Editing a nanobody against a RelE/ParE toxin

The target is a RelE/ParE family toxin from a type II toxin-antitoxin system of Planctomycetales, possibly just one domain of it. The site spans a short strand and a helical surface that mixes hydrophobic and charged side chains.

Target sequence: MSRRVSLTDRARRQLDDAAEWWSKNRSAEQAERWADLFTQAILDLGESAQRQPRARESKSLPIELRELLFGLGKKPSHRALFAIRPDQVVVYAIRHVSQSDVGIDDL

Starting nanobody: EVQLVESGGGVVQPGGSLRLSCVASRITLDIYYMAWYRQTPGNQRDWLATIFIAGFKIYADSVKGRFTVSRDNAKNTVYLQMNSLRPEDTALYYCRDSSNGYWGQGTLVTVSS

Predicted starting complex, target first:
């Protein structure tokens, strides 16, 4: 039984920002390909969320964050930070892997 | 599972305009983007445009400046406004969302005098 997967308003804006980065820095076609595959990986969290590792930030926060790493090549470019609730997976942030750790104010 | 239904196709003269609609059968507001594709007989589907969940838009070079994608969340509908239509835009047009459901029937656009 899969869980519903949802994004906070902030995570939604961050998804768009990442797509824009790909579009400007590579091509519109690469942005579309990245977005198609990444959003599919995010939706797959409905089945796989409990298998994903805890994010390094989790120990510093009042919620248990896990991370989904994703990239088009061999190395991940982005991470989705999420928490598991009984009936849903909530994605709080989508960040490039090089960005600094999230804090409570980033969620 | 979300079903998407395309409509708004028809016959139009070169230089004309047409607006296509893509209506979701259920509310799917948690995570999605919506994309438009088109296909001619014997060829693969070509990606045209995508609108992302917070409104960022991208376009294939072949349609940039002529086509505009937009969304009305209250109606669960994404639109493709097609201007300055050319005979080579004649095709079957499809929409798809991030759930990657099955391809539907599409809506036919014919551009001819």
């Amino acid at each position: 039984m899969s869980r519903r997967v949802s994004l906070t308003d902030r995570a939604r804006r961050q998804l768009d920002d990442a797509a824009e980065w790909w579009s400007k820095n590579r091509s519109a076609e690469q942005a579309e390909r990245w977005a198609d595959l990444f959003t599919q990986a995010i939706l797959d969290l409905g089945e796989s969320a409990q298998r994903q590792p805890r994010a390094r930030e989790s120990k510093s926060l009042p919620i248990e964050l896990r991370e989904l790493l994703f990239g088009l090549g061999k190395k991940p470019s982005h991470r989705a930070l999420f928490a598991i609730r009984p009936d849903q997976v909530v994605v709080y942030a989508i960040r490039h892997v090089s960005q600094s750790d999230v804090g409570i104010d980033d969620l | 599972e979300v079903q998407l239904v395309e409509s708004g196709g028809g016959v139009v003269q070169p230089g004309g305009s047409l607006r296509l609609s893509c209506v979701a059968s259920r509310i799917t507001l948690d995570i999605y983007y919506m994309a438009w594709y088109r296909q001619t007989p014997g060829n693969q589907r070509d990606w045209l445009a995508t609108i992302f969940i917070a409104g960022f838009k991208i376009y294939a070079d072949s349609v940039k400046g002529r086509f505009t994608v937009s969304r009305d969340n209250a109606k669960n509908t994404v639109y493709l406004q097609m201007n300055s239509l050319r005979p080579e835009d004649t095709a079957l047009y499809y929409c798809r969302d991030s759930s990657n459901g099955y391809w539907g029937q599409g809506t036919l656009v014919t551009v001819s005098s």

Numbering runs sequentially along each chain, with no antibody scheme. Every structure and every gain, loss or tie here is computed, not measured. Each step edits the best nanobody so far, called the parent sequence.

Problem 1. In CDR2, I53 lies against target R12 and makes a backbone hydrogen bond to target D16. What does I53Q do?

Solution. Predicted binding is about the same, and the parent sequence stays. Glutamine keeps both interactions, so isoleucine itself seems dispensable.

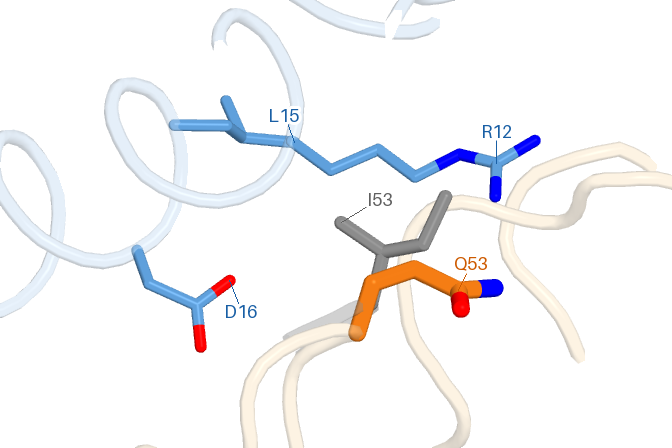
I53Q near target R12, L15 and D16, with the old side chain gray, the new one orange and target residues blue. These views use one predicted model apiece and draw its polar contacts as dashes; the text counts only contacts that most of the models share.

Problem 2. F52 in CDR2 covers target A19 and A35, while S99 in CDR3 grazes target Q40 and L43. How does F52G with S99L fare?

Solution. The pair is computed to be unfavorable and is dropped. L99 settles against target Q40 and L43, but G52 leaves both alanines, a loss that may outweigh the new packing.

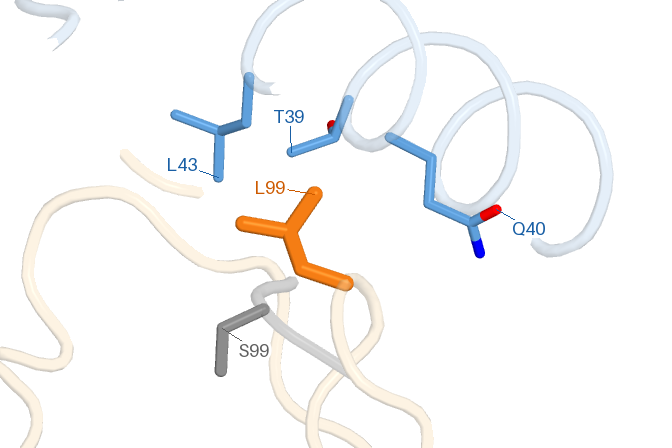
S99L near target T39, Q40 and L43.

Problem 3. Binder I53 touches target R12, its neighbor A54 touches target R13, and both make backbone hydrogen bonds to target D16. What follows from I53P with A54E?

Solution. These edits are predicted to destabilize the complex greatly and are discarded. The pose shifts, putting both residues against target R85, with E54 in a salt bridge. Proline has no backbone NH, and glutamate may repel target D16, so either could unseat the loop.

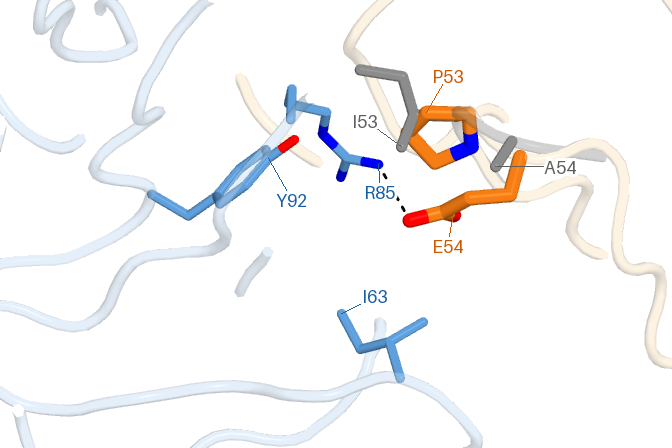
I53P and A54E near target I63, R85 and Y92, with the old binder laid onto the new pose.

Problem 4. Y33 in CDR1 hydrogen-bonds to target D36 and rests on target T39. What is the effect of Y33I?

Solution. Y33I is predicted to strengthen binding and enters the parent sequence. I33 gives up the hydrogen bond and meets target A35 and T39, while binder D30 switches its salt bridge from target R4 to R12. A compact nonpolar side chain may seat the loop better.

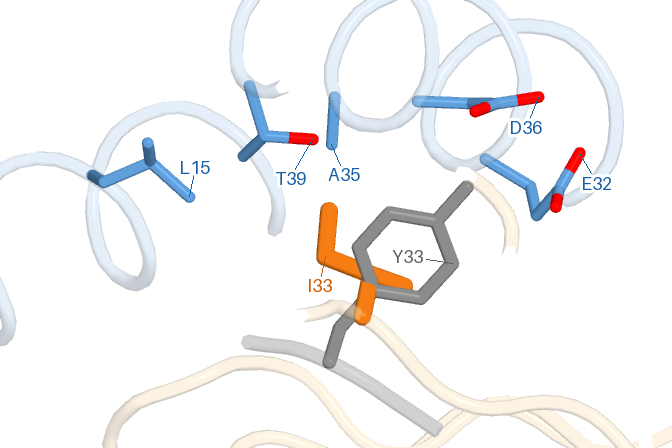
Y33I near target L15, A35, D36 and T39.

Problem 5. In CDR3, S98 hydrogen-bonds to target D36, and S99 to target T39. How do S98Y and S99E compare?

Solution. Together they are computed to be favorable, and both carry forward. Y98 hydrogen-bonds to target E32, stretches over target A35, D36 and T39, and makes a backbone hydrogen bond to target Q40. E99 touches target L43. The ring's broad coverage is a plausible cause, though the edits are not separated.

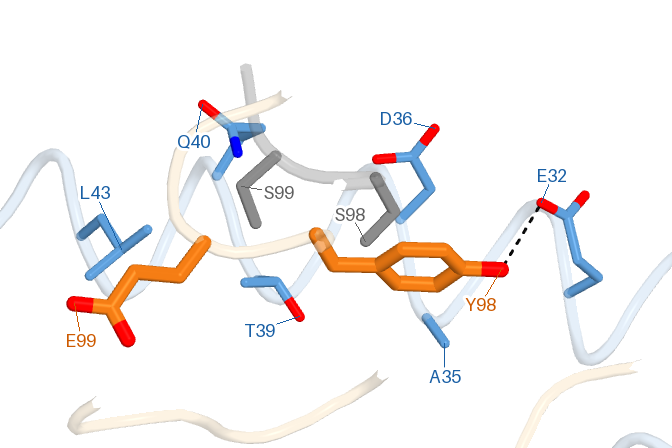
S98Y and S99E near target E32, A35, D36, T39, Q40 and L43.

Problem 6. I31 in CDR1 nestles among target L7, T39, I42 and L43, and binder F52 touches target L15, A19 and A35. What happens with I31Y and F52Y?

Solution. Predicted binding weakens sharply, so neither is kept. Y31 leaves the hydrophobic patch and only brushes target R12, while Y52 touches target D16 and A19 but loses L15 and A35. Either tyrosine may be too large or polar for its place.

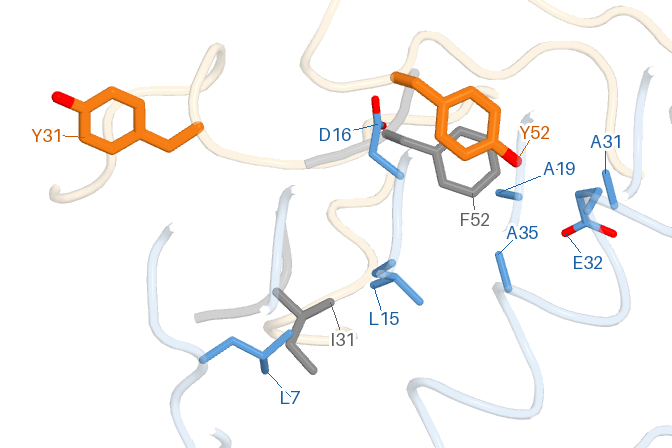
I31Y and F52Y near target L7, L15, D16, A19 and A35.

Problem 7. Binder I33 now rests on target L15. What does I33H do?

Solution. Histidine is predicted to destabilize the complex, and I33 stays. H33 still touches target L15, but binder F52 loses that contact and binder Y98 loses target A35. A polar ring may crowd its neighbors.

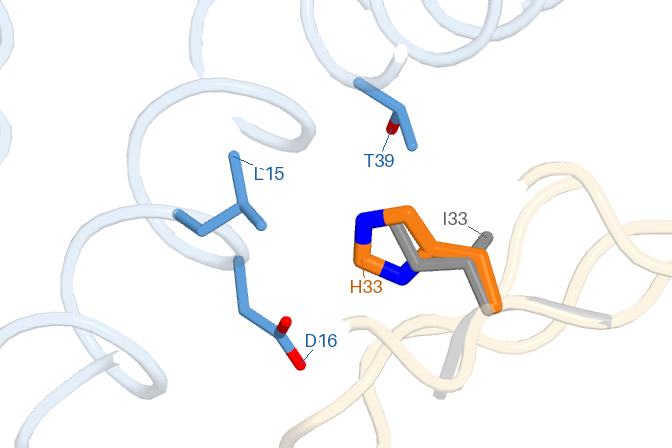
I33H near target L15, D16 and T39.

Problem 8. F56 in CDR2 lies across target D16, A19, E20 and S23, with a backbone hydrogen bond to D16. How does F56R fare?

Solution. The edit is computed to be highly unfavorable and is dropped. R56 keeps the backbone bond and forms salt bridges with target D17 and E20, but loses target A19 and S23. Exposed charge pairs apparently cannot replace the ring's packing.

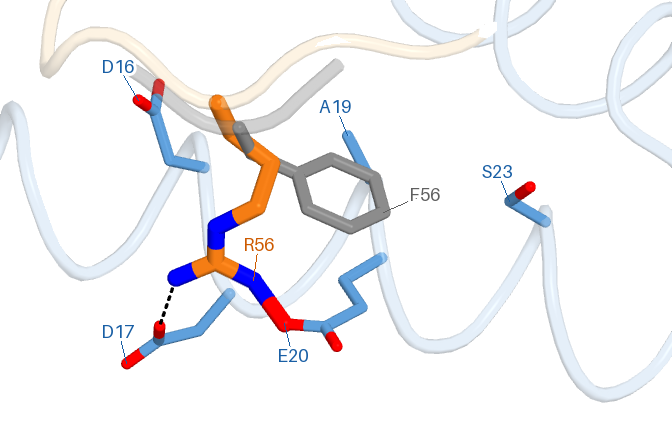
F56R near target D16, D17, A19, E20 and S23.

Problem 9. R96 in CDR3 forms a salt bridge with target D36. What comes of R96K?

Solution. The computed effect is essentially neutral, and the parent sequence retains R96. Lysine makes the same bridge, suggesting that either positive side chain serves.

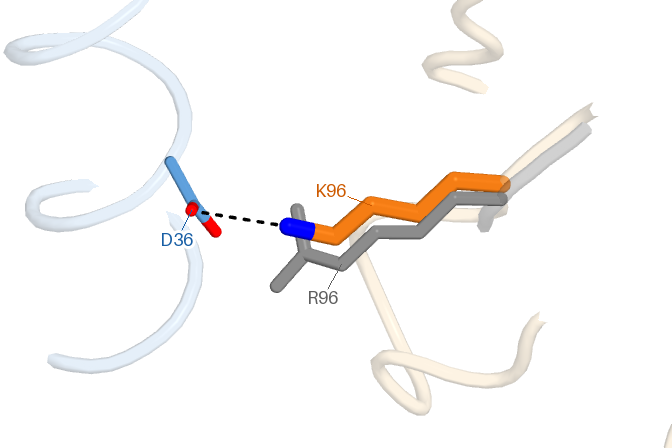
R96K near target D36.

Problem 10. Binder F56 spans the target helix from D16 to S23, and binder R96 pairs with target D36. What do F56L and R96P do together?

Solution. They are predicted to weaken binding greatly and are discarded. L56 falls short of target S23, P96 makes no lasting contact, and binder I31 comes away from its patch. Lost coverage, lost charge and proline's rigid backbone could each contribute.

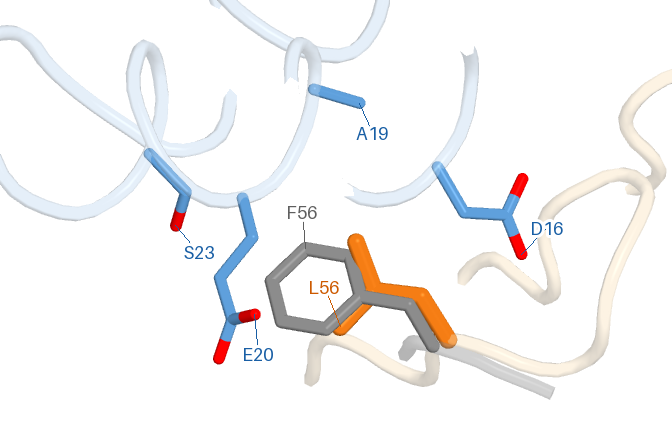
F56L near target D16, A19, E20 and S23.

Problem 11. Binder F52 sits on target L15, A19 and A35. What is the effect of F52R?

Solution. A large destabilization is predicted, so F52 remains. R52 touches target D16 and A35 and hydrogen-bonds to target T39, but abandons target L15 and A19. A charge probably suits this nonpolar spot poorly.

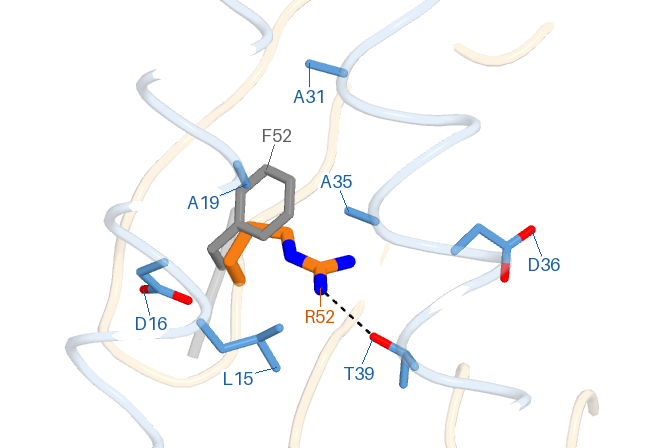
F52R near target L15, D16, A19, A35 and T39.

Problem 12. D30 in CDR1 touches target V5 and forms a salt bridge with target R4, while binder I31 fills the patch around target L7 and L43. How does D30Q with I31T fare?

Solution. This pair is computed to be unfavorable and is not kept. Q30 trades the bridge for a hydrogen bond to the backbone of target V5, and T31 has no stable contact. Threonine may be too small and polar, though either edit could be responsible.

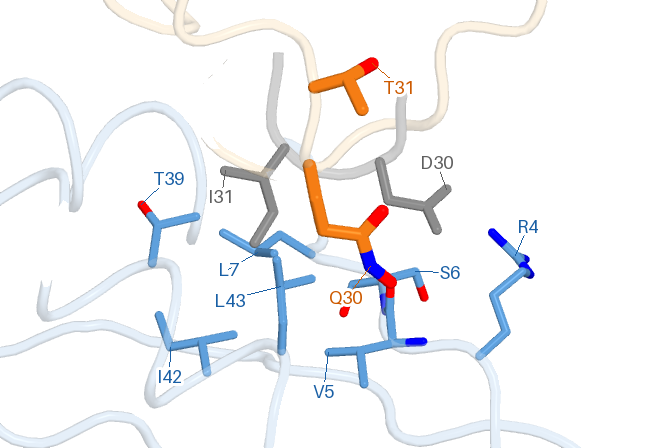
D30Q and I31T near target R4, V5, L7, T39, I42 and L43.

Problem 13. Binder D30 contacts target R4 and V5, and binder I53 contacts target R12, L15 and D16. What follows from D30V with I53Y?

Solution. The complex is predicted to be stabilized, and both edits join the parent sequence. V30 touches target S6 and makes a backbone hydrogen bond to target R12. Y53 lies along target R12 and R13, hydrogen-bonds to target D9 and keeps the backbone bond to target D16. Aromatic packing on arginines may help, but the credit cannot be divided.

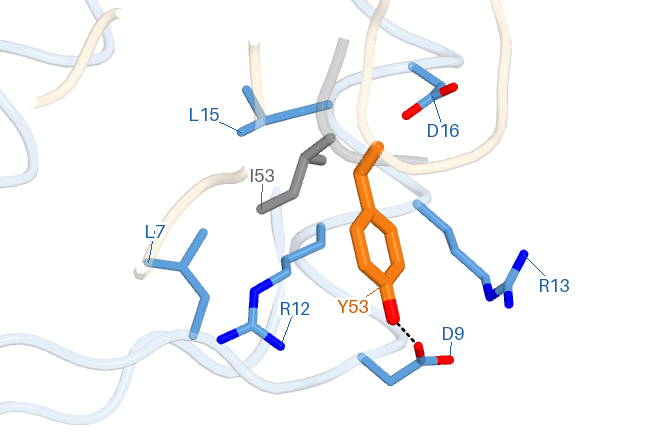
I53Y near target D9, R12, R13 and D16.

Problem 14. Binder Y98 hydrogen-bonds to target E32 and covers target A35, D36 and T39, while binder E99 now skims target T39 and L43. What do Y98R and E99D do?

Solution. They are predicted to weaken binding and are dropped. R98 forms salt bridges with target E32 and D36 but loses target A35 and T39, and D99 only grazes target L43. As at binder position 56, charge pairing may not make up for a ring.

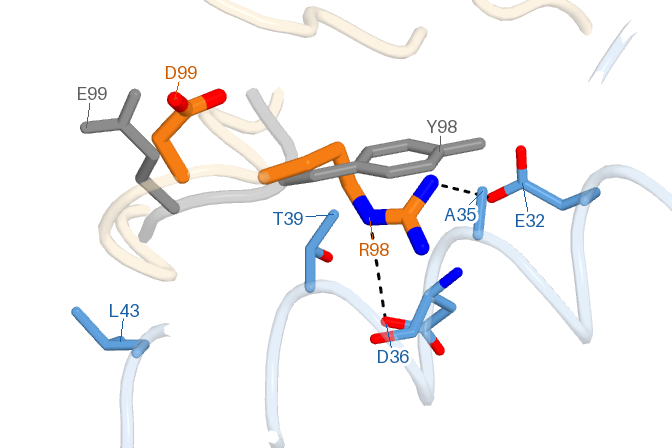
Y98R and E99D near target E32, A35, D36, T39 and L43.

Problem 15. Binder F52 now touches target D16, A19 and A35. How does F52L compare?

Solution. Leucine is computed to be unfavorable, leaving the parent sequence unchanged. L52 keeps target D16 and A19 but misses A35, so reach seems to matter as well as hydrophobicity.

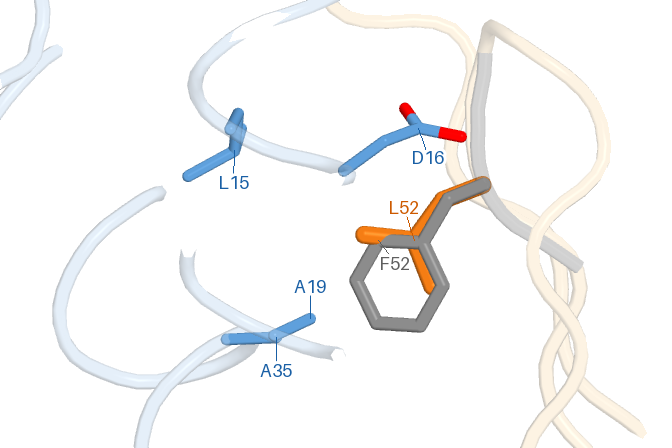
F52L near target L15, D16, A19 and A35.

Problem 16. Binder Y53 engages target D9, R12, R13 and D16. What comes of Y53K?

Solution. Predicted binding weakens greatly, and Y53 stays. K53 makes only faint contact with target R12 and D16. Since neutral isoleucine and glutamine performed alike earlier, repulsion from the target's arginines may compound the loss of the ring.

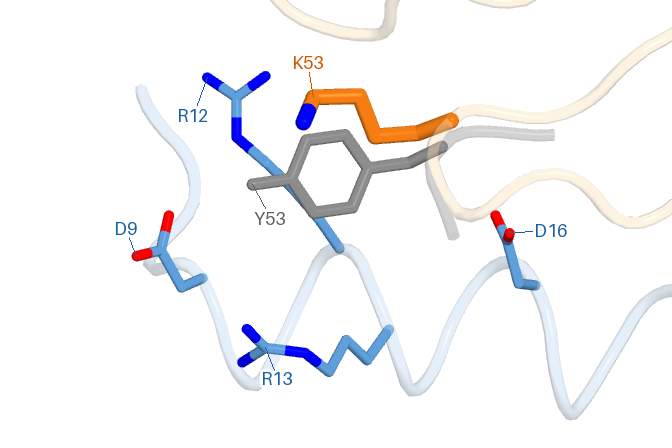
Y53K near target D9, R12, R13 and D16.

Problem 17. Binder Y98 lies along target E32, A35, D36 and T39. What does Y98D do?

Solution. It is predicted to destabilize the complex severely and is discarded. No reliable pose emerges, so contacts cannot explain the result. Aspartate plausibly forfeits the packing and repels target E32 and D36.

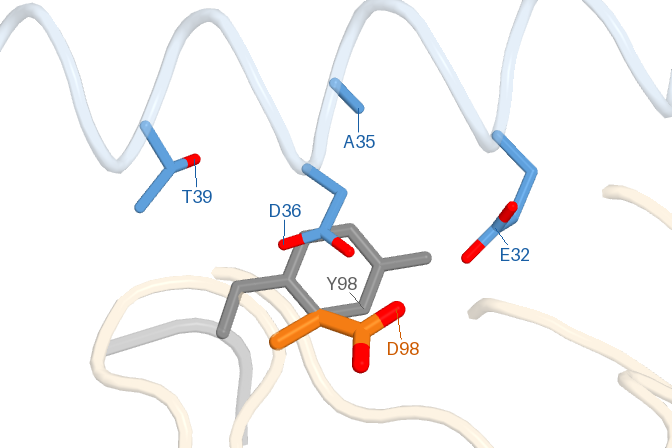
Y98D near target E32, A35, D36 and T39, with the variant laid onto the earlier design's pose.

The best design comes from step 13 and carries D30V, Y33I, I53Y, S98Y and S99E. It is computed to be far more favorable than the start, with a confidently predicted interface.

Final nanobody: EVQLVESGGGVVQPGGSLRLSCVASRITLVIYIMAWYRQTPGNQRDWLATIFYAGFKIYADSVKGRFTVSRDNAKNTVYLQMNSLRPEDTALYYCRDYENGYWGQGTLVTVSS

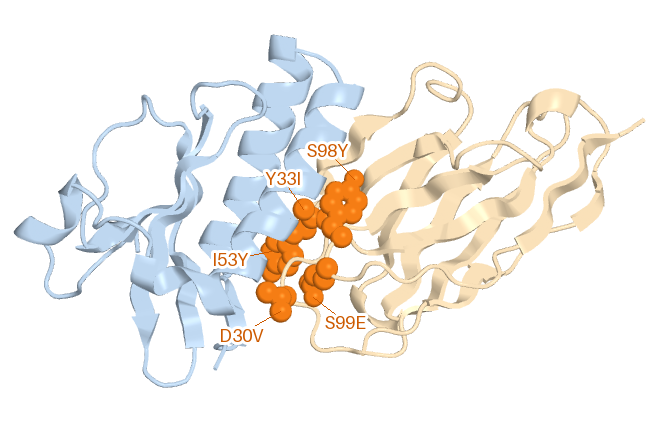
The whole final complex, with the target pale blue, the binder pale orange and side chains that differ from the start as orange spheres.

The predictions favor aromatic side chains across this target's helices: binder F52 over target A19 and A35, F56 from target D16 to S23, Y98 from target E32 to T39 and, less certainly, Y53 by target D9, R12 and R13. They favor isoleucine at binder position 33 and, on evidence from paired edits, at 31 against target L7 and L43. Binder position 96 takes arginine or lysine opposite target D36. The CDR2 backbone bonds to target D16 and the contacts of framework Y37, W47 and nearby I58 around target E32 persist in the final model. The predictions disfavor shrinking the rings, placing proline and glutamate together at binder positions 53 and 54, and swapping aromatics for charges, even where salt bridges form.